Nanobody variants against the Clostridium regulator YhcF

Target, the GntR-family DNA-binding transcriptional regulator YhcF (possibly one domain of it): MNLELKNFEFNDKESIYLQIIELIKKSIALGELKSGDKLPSVREMSTALGVNPNTLQRAYGELERLGITYTKRGMGSFVNETDDSADSLKEDMVYDIARKFLKEMKSMGIEKREAIKIIKELEEE

Starting nanobody (VHH): QVQLQESGGGLVQAGGSLRLSCAASGFPQHHAEYGWYRQAPGKEREFVAWIDAVGVTKYADSVKGRFTISRDNAKNTVYLQMNSLKPEDTAVYYCARYYVSSLYEDDYWGQGTQVTVSS

The starting design rests mainly on target helices. CDR1 and CDR3 share the stretch from S88 to K100, which presents acidic E91, D92 and D96, aromatic Y95, and basic R99 and K100. CDR2 lies against target R65, L66 and the loop residue G67. Numbering is sequential along each chain and follows no antibody scheme. All structures and outcomes here are computed predictions, not measurements. Each candidate is made from, and compared with, the incumbent, the best design so far.

1. A53Q/L103Q is predicted to be damaging. In the incumbent, A53 in CDR2 touches target L66, and L103 in CDR3 lies against target D96, I97 and K100. The candidate cannot be placed reliably. Polar amides may suit these packing sites poorly, though neither change can be blamed alone.

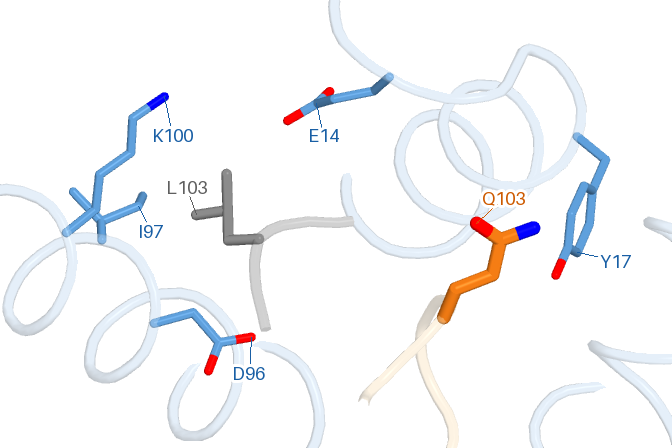
L103Q overlaid on the incumbent's pose, with the old side chain gray, the new one orange, and target residues including D96, I97 and K100 blue. Here and below, any dashes link polar atoms that lie close in one sampled model; some don't hold up in repeat predictions, and the text doesn't count them.

2. The calculation disfavors H30Y. This CDR1 histidine fits against target S88, E91 and D92, with a hydrogen bond to E91 and a backbone hydrogen bond to D92. Tyrosine yields no dependable pose, perhaps because its longer side chain cannot reproduce that geometry.

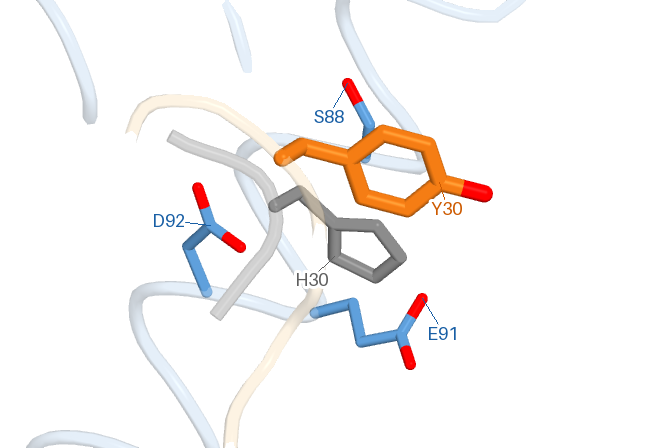
H30Y beside target S88, E91 and D92.

3. H31N/Y104G is expected to reduce affinity. H31 in CDR1 contacts target L66, S88 and L89 and hydrogen-bonds to D92. Y104 in CDR3 covers target D96, R99 and K100 and bonds to the backbone of the latter two. Both changes remove a ring and plausibly cost packing, but the new arrangement is uncertain.

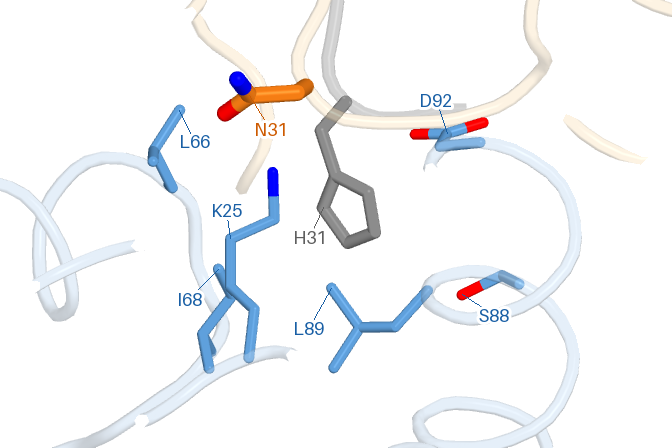
H31N on the incumbent's pose, near target L66, S88, L89 and D92.

4. E33L is predicted to be tolerated, without displacing the incumbent. Leucine cannot form the salt bridge that this CDR1 glutamate makes with target R65, which suggests that the bridge adds little or that its loss is offset. The modelled complex is too uncertain to show which.

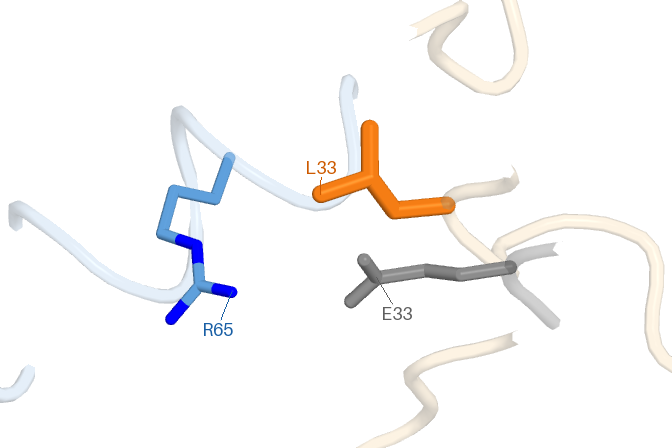
E33L next to target R65.

5. P28R/E33D, both in CDR1, is disfavored. Binder P28 rests on target E91 and Y95, while E33 pairs with target R65. No reliable pose emerges. Losing proline may loosen the loop, and aspartate keeps the charge with less reach, but the two effects are not separated.

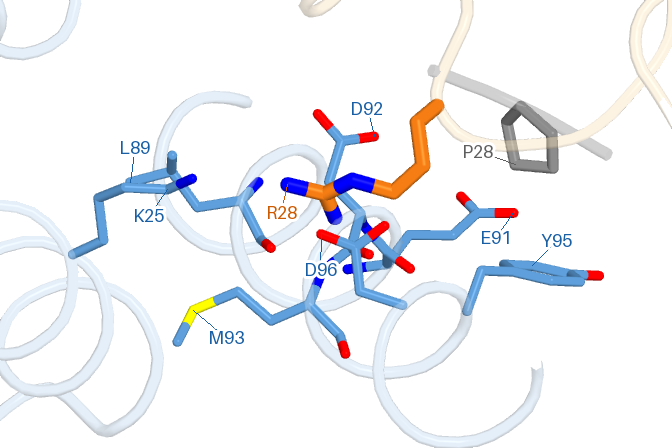
P28R on the incumbent's pose, near target E91, D92, Y95 and D96.

6. On its own, Y104G is predicted to be damaging. Glycine has no side chain to replace the tyrosine's packing against target D96, R99 and K100, and the binder's placement becomes doubtful. In this background the ring probably helps hold CDR3 against the helix.

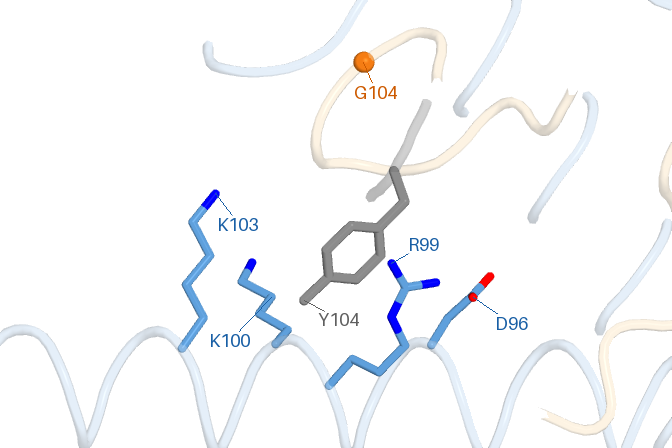
Y104G on the incumbent's pose, with target D96, R99, K100 and K103.

7. D52Y/Y104Q is expected to leave affinity about unchanged and is not retained. Y52 in CDR2 leans on target R65 as the aspartate did. Q104 still touches target D96 and R99 but gives up K100 and the backbone hydrogen bonds. In CDR1, Q29 gains contact with target D92 and a hydrogen bond to D96, while F27 leaves target R99 and P28 leaves target E91. Gains and losses appear to balance.

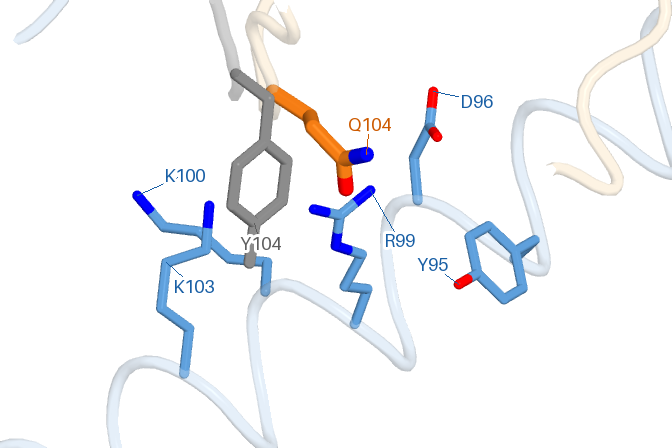
Y104Q among target Y95, D96, R99, K100 and K103.

8. Reduced affinity is expected for H31F/Y104G. Phenylalanine keeps a ring at binder position 31 but cannot make the histidine's side-chain hydrogen bond to target D92, and the pose is unresolved. Since Y104G is already disfavored alone, this says little about phenylalanine itself.

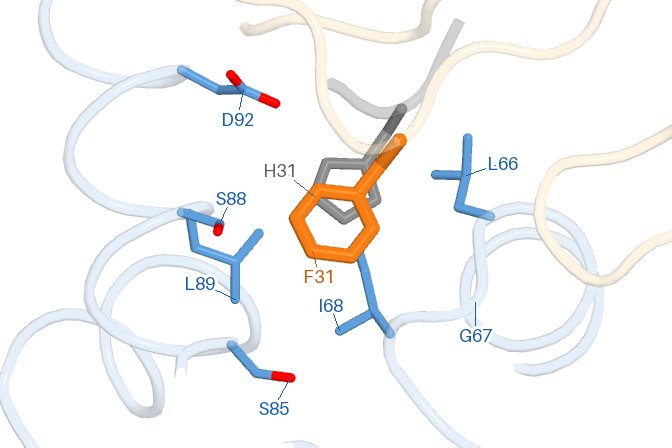
H31F with target L66, G67, I68, S85, S88, L89 and D92.

9. F27I/H30K is disfavored by the calculation. In CDR1, F27 lies against target Y95 and R99, and H30 bonds to target E91. Lysine might seem a match for this acidic surface, yet no credible pose results. Ring shape may matter at either position or both.

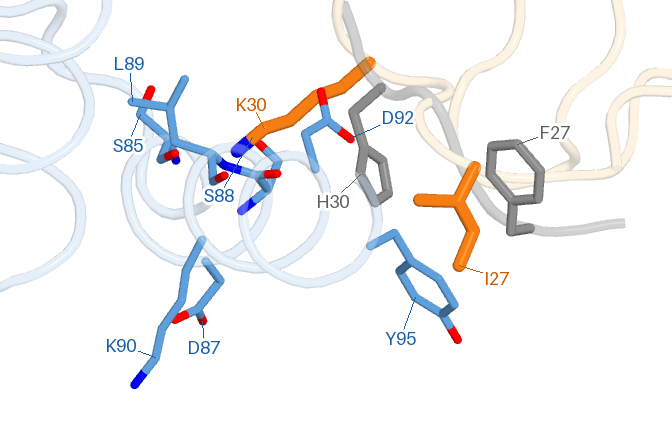
F27I/H30K on the incumbent's pose, near target S88, D92 and Y95.

10. Y104I/D106G is predicted to be damaging. Both original CDR3 residues engage target R99, the tyrosine through packing and a bond to its backbone, the aspartate through a salt bridge. The new contacts cannot be assigned, but weakening both links to this arginine is a plausible cause.

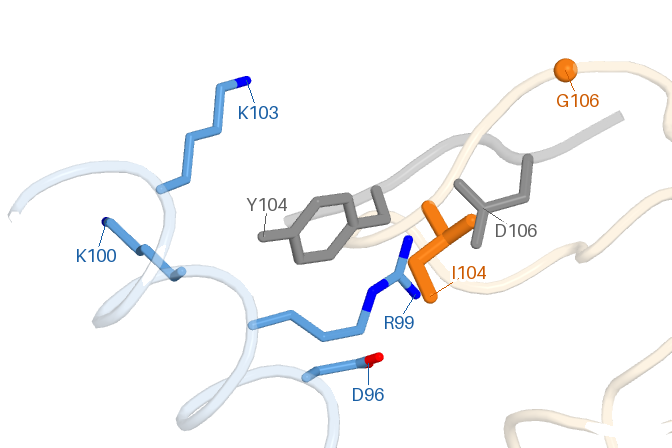
Y104I/D106G on the incumbent's pose, with target D96, R99, K100 and K103.

11. The calculation disfavors H30S/Y104G, so the starting design remains the incumbent. Serine may be too short to take over the histidine's bond to target E91. With no trustworthy pose, and with Y104G disfavored by itself, the serine's share is unknown.

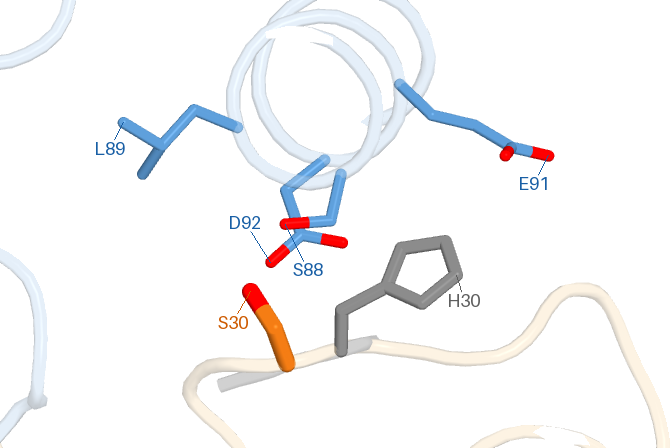
H30S on the incumbent's pose, near target S88, L89, E91 and D92.

12. D52N/Y104G is expected to enhance affinity greatly and becomes the incumbent. Whereas D52 rested on target R65, N52 hydrogen-bonds to the backbone of target E64 and contacts L66 and G67. G104 leaves the tyrosine's site and only grazes target L18. Elsewhere, binder Y98 gains a hydrogen bond to target E62, V54 reaches target N80, and E33 adds packing against target R65. Binder F27, P28 and H31 lose contact with target R99, E91 and L66, respectively. Only D52N separates this design from candidate 6, so it accounts for the gain when glycine is present. Unlike aspartate, the neutral amide can donate a hydrogen bond to a backbone carbonyl, which may let the binder settle differently. Whether G104 helps that shift is untested.

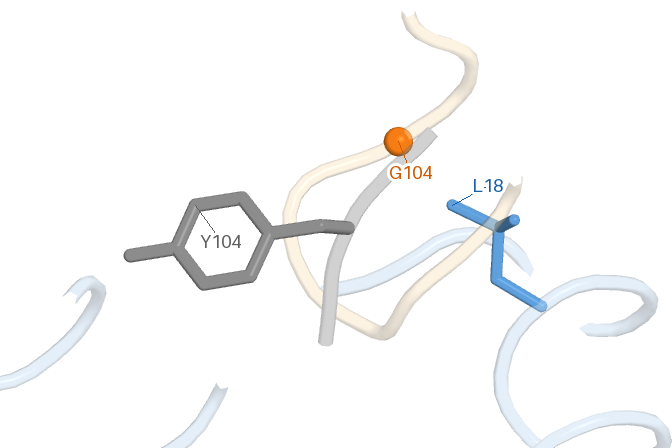
Y104G near target L18, with the previous binder laid onto the new pose.

13. In this background E33L is predicted to be advantageous, and it is carried forward. Leucine gives up the salt bridge with target R65 but still packs against it. The hydrogen bond from binder N52 moves from the backbone of target E64 to that of R65, binder V100 meets target I21, and binder E105 no longer sits close to the like-charged target E62. The same change is neutral in candidate 4, so its benefit seems to depend on the rearranged interface.

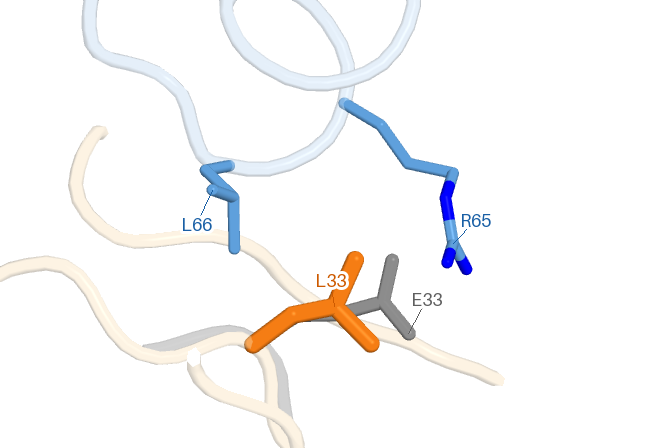
E33L beside target R65 and L66.

14. The calculation favors H31Y/D106E, and both changes enter the incumbent. Y31 keeps the contacts with target I68, S88 and L89 and the backbone hydrogen bond to D92. It loses the side-chain bond to D92 but extends to target G67 and S85. E106 preserves the salt bridge with target R99. Broader packing by the larger ring is a plausible explanation, although neither change is tested alone.

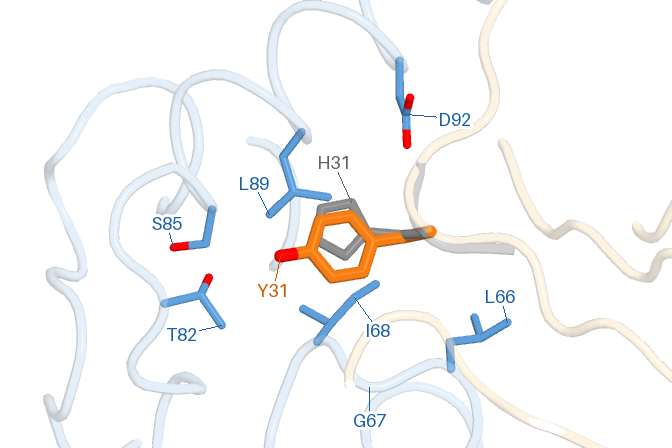
H31Y among target G67, I68, S85, L89 and D92.

15. L33F/Y98L is expected to reduce affinity and is not retained. F33 touches target R65 as leucine did. In CDR3, Y98 hydrogen-bonds to target E62 and packs against E62, R65 and L66, whereas L98 only brushes the last two. Binder W50, F27 and P28 also lose contact with target R65, R99 and E91, respectively, while Q29 gains target D92, Y95 and D96. Losing the tyrosine's ring and hydroxyl is a likely cost, but added bulk at position 33 may contribute.

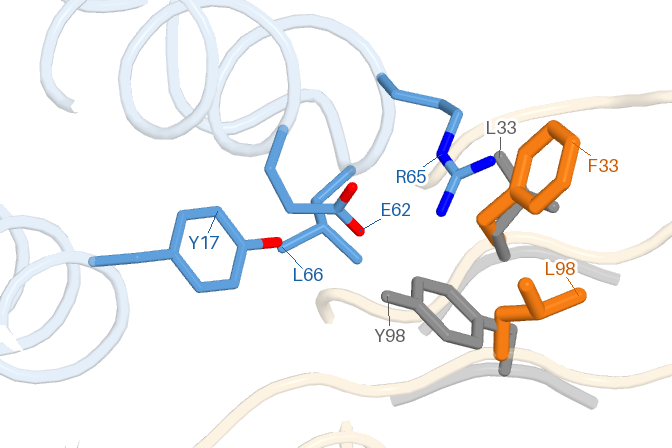
L33F/Y98L with target Y17, E62, R65 and L66.

The best design overall is candidate 14, which differs from the start by H31Y/E33L/D52N/Y104G/D106E. The calculation favors it over the start by a wide margin, and its interface is modelled with confidence.

Final sequence: QVQLQESGGGLVQAGGSLRLSCAASGFPQHYALYGWYRQAPGKEREFVAWINAVGVTKYADSVKGRFTISRDNAKNTVYLQMNSLKPEDTAVYYCARYYVSSLGEEDYWGQGTQVTVSS

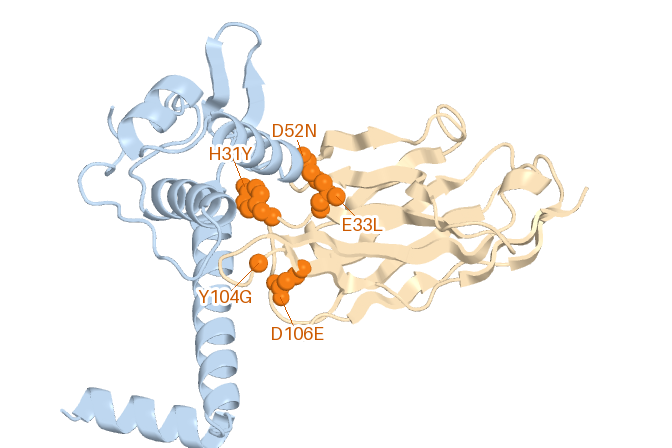
The final complex, with the target pale blue, the binder pale orange, and side chains that differ from the start as orange spheres.

Around target R65 and L66, the predictions favor uncharged binder side chains that pack closely or donate hydrogen bonds. These are an amide at 52 for the target backbone, leucine at 33 and tryptophan at 50 against R65, and tyrosine at 98 reaching target E62. An acid facing R65 appears unnecessary.

Along the target stretch from S85 to K100, the favored design packs with F27, P28, Y31 and L103. It hydrogen-bonds through H30 to target E91 and through Y99 to target D96, and keeps an acid at 106 for target R99. Binder V100, S102 and E105 add polar links to target K25, E22 and R58, respectively, though these positions are not varied.

The predictions argue against tyrosine at 30 and, on the weaker evidence of paired changes, against replacing F27, P28 or Y98 or putting glutamine at 53 and 103. Other preferences depend on context: glycine at 104 appears in a favored design only alongside N52, and leucine at 33 is predicted to help only once that pair is in place.